A nanobody against a DUF7662 domain

The starting design is a 123-residue nanobody set against the strands and a neighbouring loop of a DUF7662 domain-containing protein from Alphaproteobacteria. No experimental data stand behind the structures or binding outcomes here; all are predictions.

Target: MSAPRYARLRAYLAGLEGDPATLTFETIEEIVGGELPEAARADEDWWSNEPGQIVRRQTEGWLDAGYIVADVDLERGVARFVED

Starting design: QVQLVETGGGLVQAGGSLRLSCVASGGTLDDYIVGWFRQAPGKERDFVAGIVVRSGSTYYQDSVKGRFTISRDNAKNTVYLQMNSLKPEDTAVYYCKAVDRGRRSLLSTGGVWGRGTLVTVSS

The two are predicted to dock like this:
Amino acid sequence: MSAPRYARLRAYLAGLEGDPATLTFETIEEIVGGELPEAARADEDWWSNEPGQIVRRQTEGWLDAGYIVADVDLERGVARFVED
Amino acid sequence: QVQLVETGGGLVQAGGSLRLSCVASGGTLDDYIVGWFRQAPGKERDFVAGIVVRSGSTYYQDSVKGRFTISRDNAKNTVYLQMNSLKPEDTAVYYCKAVDRGRRSLLSTGGVWGRGTLVTVSS
């Protein structure tokens, strides 16, 4: 069962104790143990902090750690996480 | 929707200091990420510093770390950029931007921009 792949991202961010983190998509893939979906590489809204009306499992990876995505740069493949 | 106005730009000598203000109206900044961007002539608009208004968490472009400080005054609905040890390469029009932290990030195409304030650093 790979549903908890974003639990690994949550654990990583929780271990930073409030420090900001700038992570490449490659590094995020290493943390979660698999490739990010195409939407993460093509669509800014995939990184949105709002859960919306459809549960998005990726937000559990940062919101449940007390972080938000403050910036995403799709061209460089980088996301910045900051404590909320 | 909030509206943003930047103030505090001007001419300053290299090594000097300047404080920019981003004053919001039409709503509170409490649920926003606010950032400063700058655009030098002939260049793209570049990120400078950001703040999660609710938590006060800040982050910076490497080239300004240690020289610039972003801060907030929630009672005045205002975000500041304190710029110290200014260099001629800091010359630019400075813009503030606000995005709803639930929906967007600072680099997204949405959000609200101010009109900008010019900072000129002479040698």

Numbering runs sequentially along each chain, without an antibody scheme. The binder's I33, in CDR1, rests against the target's I68 and A70. From CDR2, V52 meets target I68 and V82, S55 and S57 hydrogen-bond to the backbone of target E83, and Y59 lies over target A70, D71, R80 and V82. CDR3 runs along the target's S48–E50 loop and A70–V72 strand, largely through backbone hydrogen bonds, while its R101 forms a salt bridge with target D84. Each mutant is made from, and compared with, the best design so far, which I call the reference. Replacements are always in the binder.

The R103K mutant, in CDR3, parallels the reference in predicted binding. The arginine's backbone hydrogen-bonds to target S48, whereas the lysine lies against target E50. Both are long and positively charged, which may make the exchange an even one. R103 stays.

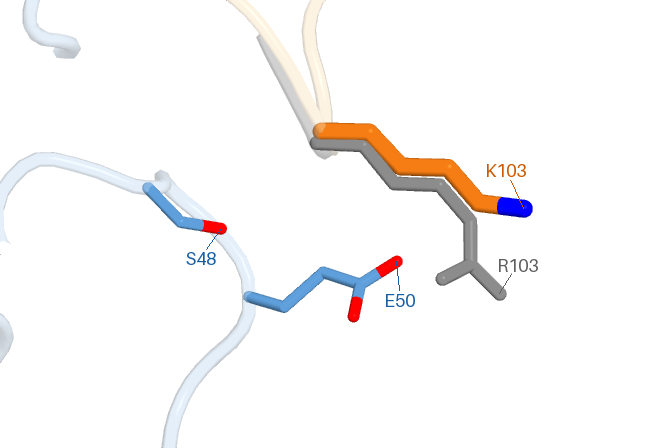
R103K beside target S48 and E50, with the old side chain gray, the new one orange and target residues blue. Only one of the repeated predictions is pictured each time, with dashes for its possible hydrogen bonds; the text follows the consensus of the predictions, so the two can differ.

Where I33P is made, predicted affinity falls steeply. The isoleucine covers target I68 and A70, and with proline the model cannot place the binder reliably. Proline has less nonpolar reach and constrains the backbone, and either could undo this contact. I33 stays.

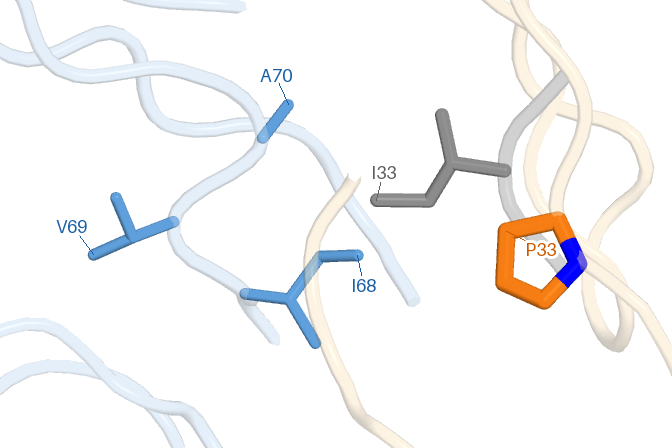
I33P with target I68, V69 and A70.

The S105H mutant is classed as affinity-enhancing in the prediction. The CDR3 serine touches target D71 and hydrogen-bonds to the backbone of V72. Histidine contacts target E44, W47 and the whole stretch from V69 to V72, with a hydrogen bond to the W47 backbone instead. Its ring probably fills space between helix and strand that serine leaves empty. This becomes the reference.

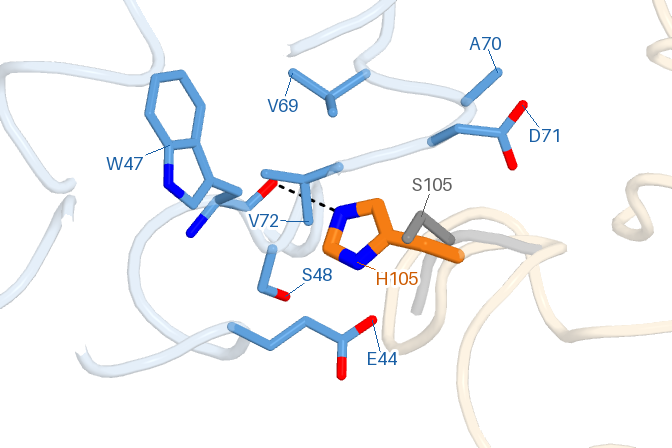
S105H among target E44, W47, S48 and V69 to V72.

Modelling V52H suggests much poorer binding. The valine sits against target I68 and V82, and the histidine mutant has no dependable docked arrangement. A larger, polar ring is presumably a poor match for two aliphatic neighbours, so it is dropped.

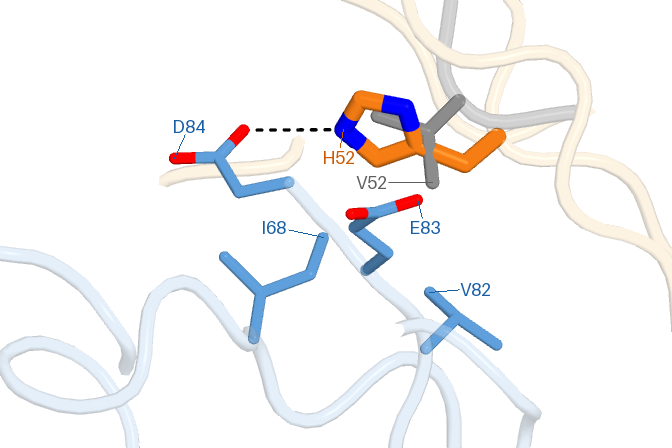
V52H with target I68, V82, E83 and D84.

The V52A mutant underperforms the reference in predicted binding. Alanine only grazes target I68, V82 and E83, and an added contact between binder R101 and target D84 does not compensate. Taken with the histidine, this suggests a site that needs nonpolar bulk of about valine's size. V52 stays.

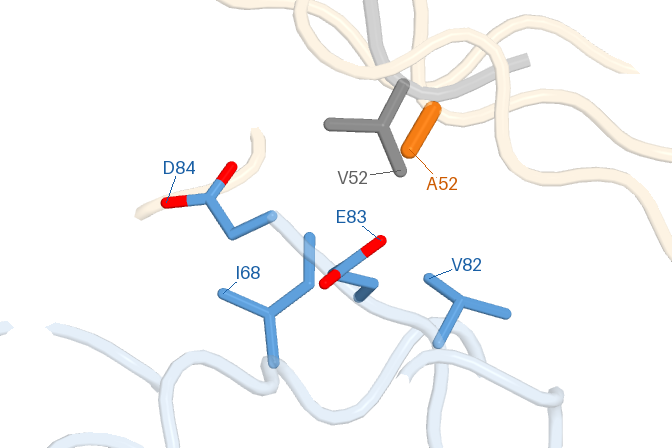
V52A with target I68, V82, E83 and D84.

With L107G, in CDR3, computed affinity is about the same. The leucine leans on target D71, while glycine makes a backbone hydrogen bond to it. Binder H105 also shifts its hydrogen bonding from the backbone of target W47 to those of E44 and V72. Gains and losses appear to cancel, and the reference keeps its leucine.

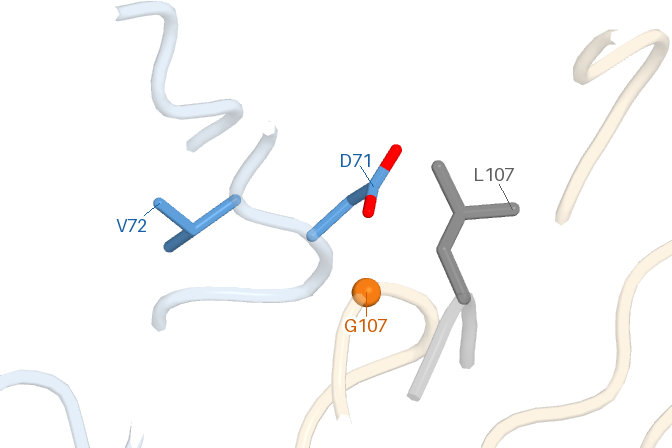
L107G beside target D71 and V72.

For Y59T, the prediction is an increase in affinity. Threonine gives up the tyrosine's contact with target A70 and its hydrogen bond to D71, but holds on to R80 and V82. The surroundings adjust: binder F47, in the framework, now reaches target D71, and binder S57 takes up the contact with target V82 that V52 loses. The smaller side chain may let this face settle more comfortably, even though binder E44 comes near the like-charged target E75. The reference now carries S105H/Y59T.

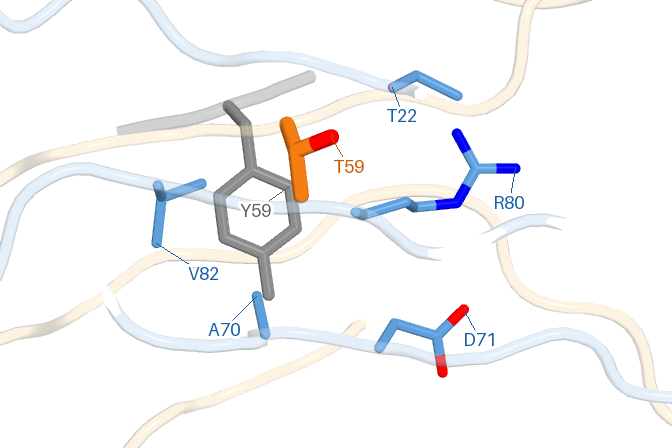
Y59T with target T22, A70, D71, R80 and V82.

The calculation for R104G, in CDR3, points to poorer binding. Either residue hydrogen-bonds through its backbone to target N49, but the mutant loses the main-chain bond between binder R103 and N49. Glycine may loosen the loop, and it also removes a positive charge from a binder facing an acidic target. R104 stays.

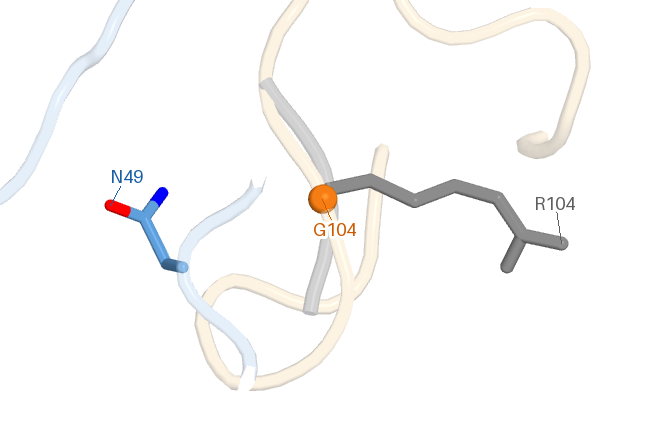
R104G beside target N49.

L107G, made on the S105H/Y59T background, outperforms the reference in predicted binding. Here the leucine lies against target E44, V72 and L74. Glycine gives those contacts up for a backbone hydrogen bond to target D71, and binder H105 gains contact with D71 too. The same replacement was neutral before Y59T, so its value seems to depend on how the rest of the binder sits. The reference becomes S105H/Y59T/L107G.

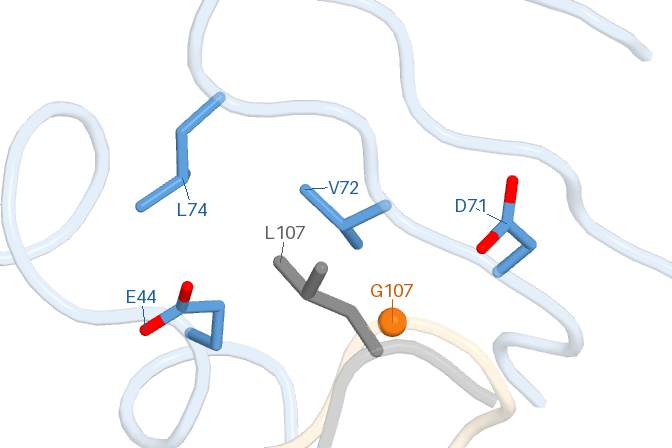
L107G with target E44, D71, V72 and L74.

With S55I, expected affinity drops sharply. The CDR2 serine only brushes target E83 and D84, yet isoleucine leaves the binder without a credible placement. So light a contact hardly explains the result; a branched, greasy side chain may suit neither the loop's shape nor its acidic neighbours. S55 stays.

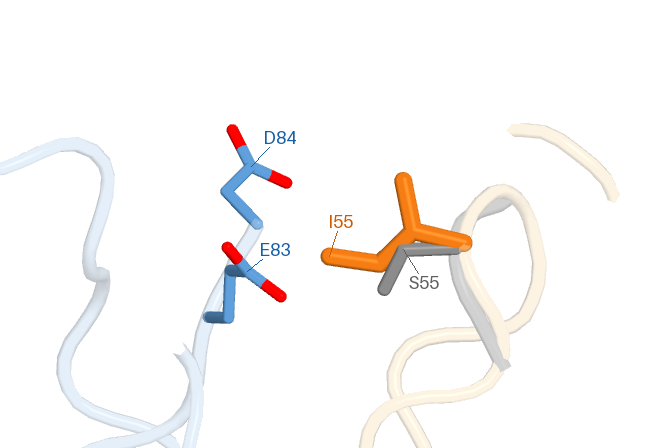
S55I, laid onto the earlier design's pose, near target E83 and D84.

The T59W mutant comes out as affinity-reducing in the model. Tryptophan keeps the threonine's contacts with target R80 and V82 and adds A70. CDR3 gains some backbone hydrogen bonds, but the framework loses both the contact of F47 with target D71 and a salt bridge from D46 to target R76. Like tyrosine, the large ring may hold the framework away from the target. T59 stays.

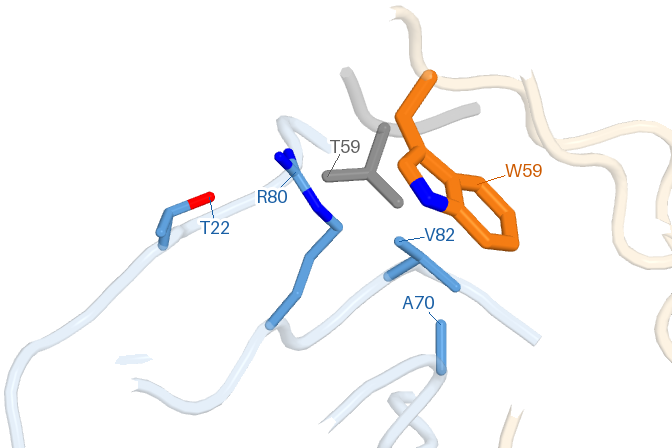
T59W with target T22, A70, R80 and V82.

Modelling S57H suggests far weaker binding. The serine touches target V82 and hydrogen-bonds to the backbone of E83, and no trustworthy complex emerges with histidine. A short hydroxyl so close to the target's main chain is probably hard to replace with a ring. S57 stays.

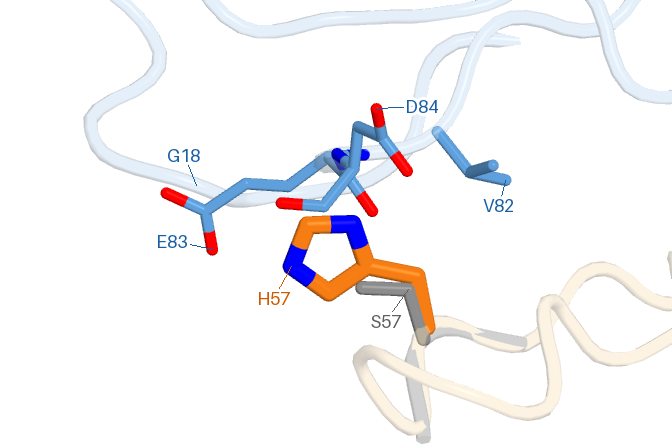
S57H, laid onto the earlier design's pose, near target G18, V82, E83 and D84.

The T59K mutant falls far behind the reference in predicted binding. The threonine rests on target R80 and V82, whereas with lysine the docking is too uncertain to read contacts from. Lysine is long and would bring a positive charge next to R80, which may be why it fares so badly. It is not kept.

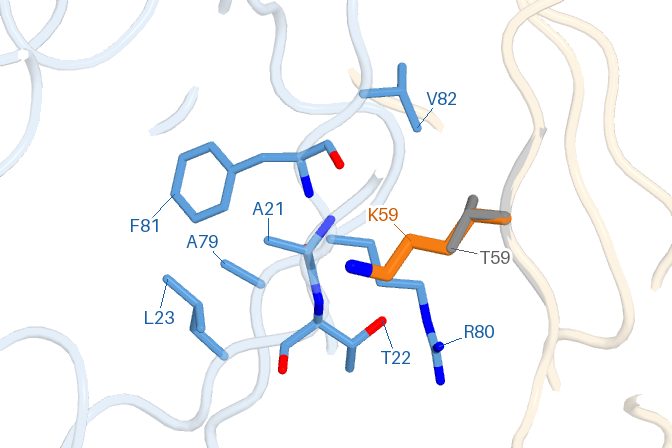
T59K, laid onto the earlier design's pose, near target A21 to L23 and A79 to V82.

Where H105Y is made, predicted affinity is preserved. Tyrosine covers much the same surface, target W47 and V69 to V72, and keeps the hydrogen bond to the backbone of target E44 while losing the one to V72. Either polar aromatic ring seems able to fill the site. The reference keeps H105.

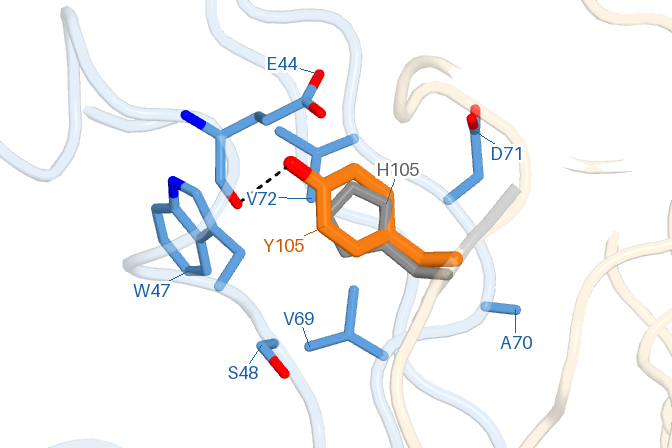
H105Y among target E44, W47, S48 and V69 to V72.

G107W is classed as neutral for computed affinity. The glycine's backbone hydrogen bond to target D71 gives way to tryptophan contact with target E44. Elsewhere, binder Q61 gains a hydrogen bond to target R80, and binder L106 loses its packing against D71. There is evidently room for a large residue, so glycine's earlier advantage over leucine is unlikely to be size alone. G107 stays.

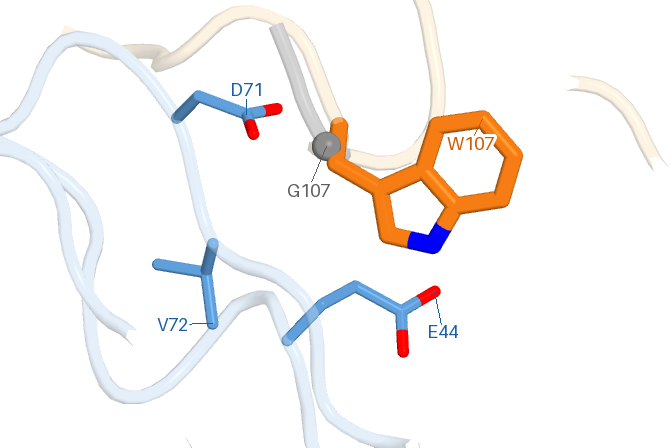
G107W with target E44, D71 and V72.

The calculation for G102T indicates much poorer binding. The CDR3 glycine makes a main-chain hydrogen bond with target E50, and the threonine mutant finds no convincing position on the target. The loop may need a backbone conformation that glycine adopts easily and a beta-branched residue does not. G102 stays.

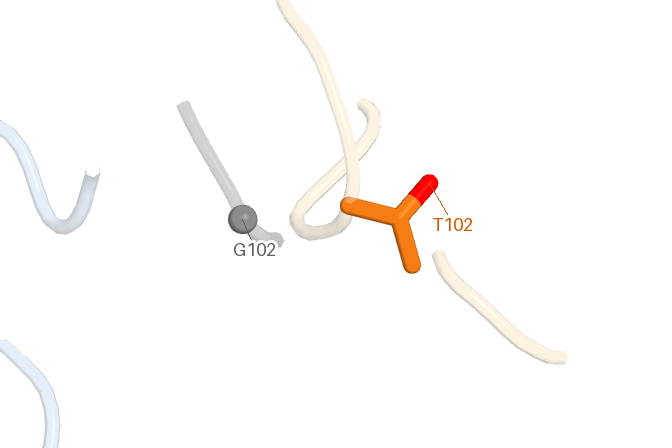
G102T laid onto the earlier design's pose, with no target residue close enough to be drawn.

The L106I mutant underperforms the reference by a wide margin in predicted binding. Both residues pair their backbone with that of target A70 and lie against D71, so the contacts do not explain the loss. Moving the branch nearer the main chain might strain CDR3, but that is a guess. L106 stays.

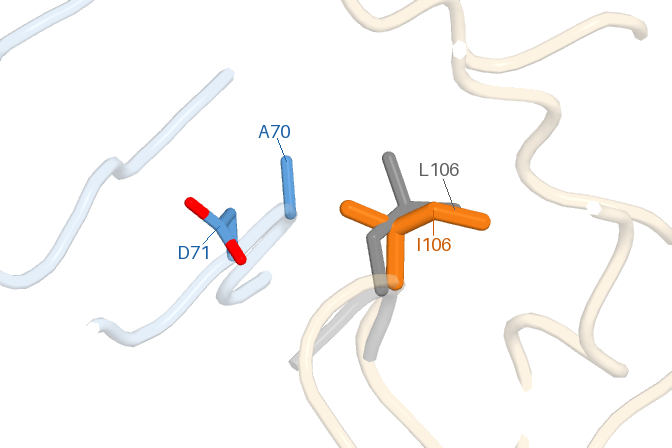
L106I beside target A70 and D71.

Where L106E is made, modelled affinity falls a long way. The leucine pairs with the backbone of target A70 and rests against D71, and with glutamate the model settles on no reliable complex. A carboxylate beside D71 should be repelled, although the isoleucine result suggests that shape matters here as well. The replacement is dropped.

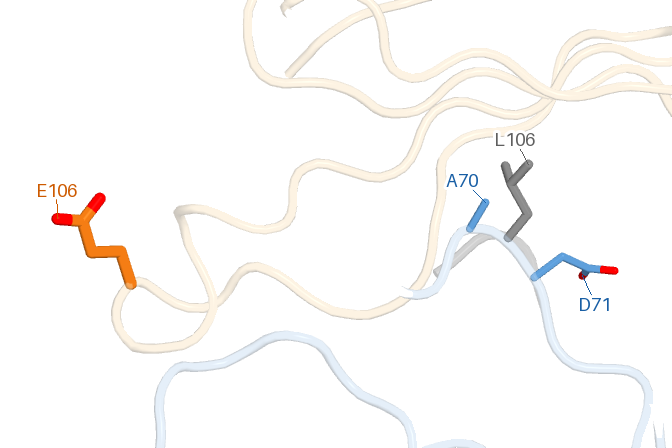
L106E, laid onto the earlier design's pose, near target A70 and D71.

The best design overall is Y59T/S105H/L107G. It is predicted to bind far better than the start, and its interface is modelled with confidence.

Final design: QVQLVETGGGLVQAGGSLRLSCVASGGTLDDYIVGWFRQAPGKERDFVAGIVVRSGSTTYQDSVKGRFTISRDNAKNTVYLQMNSLKPEDTAVYYCKAVDRGRRHLGSTGGVWGRGTLVTVSS

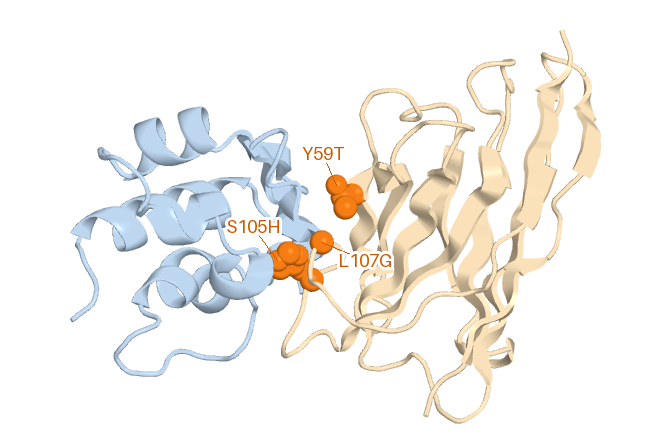
The final complex, with the target pale blue, the binder pale orange and the side chains that differ from the start as orange spheres.

The predictions favor a binder that covers the target's I68 and V82 with modest aliphatic side chains and follows its main chain closely. Binder I33 and V52 serve the I68 patch, with S57 and a compact, uncharged T59 against V82 and the neighbouring strand residues. In CDR3, they favor a polar ring at 105, histidine or tyrosine, between target W47 and the V69–V72 strand, leucine specifically at 106, and glycine at 102, where the backbone meets target E50. Binder R104 is preferred to glycine, and the salt bridge from R101 to target D84 is present at both start and finish, though never tested. There is more freedom at binder 103, which takes lysine, and at 107, where glycine and tryptophan do about equally well. The predictions argue against proline at 33, alanine or histidine at 52, bulk in place of the serines at 55 and 57, large rings or lysine at 59, threonine at 102, and isoleucine or glutamate at 106.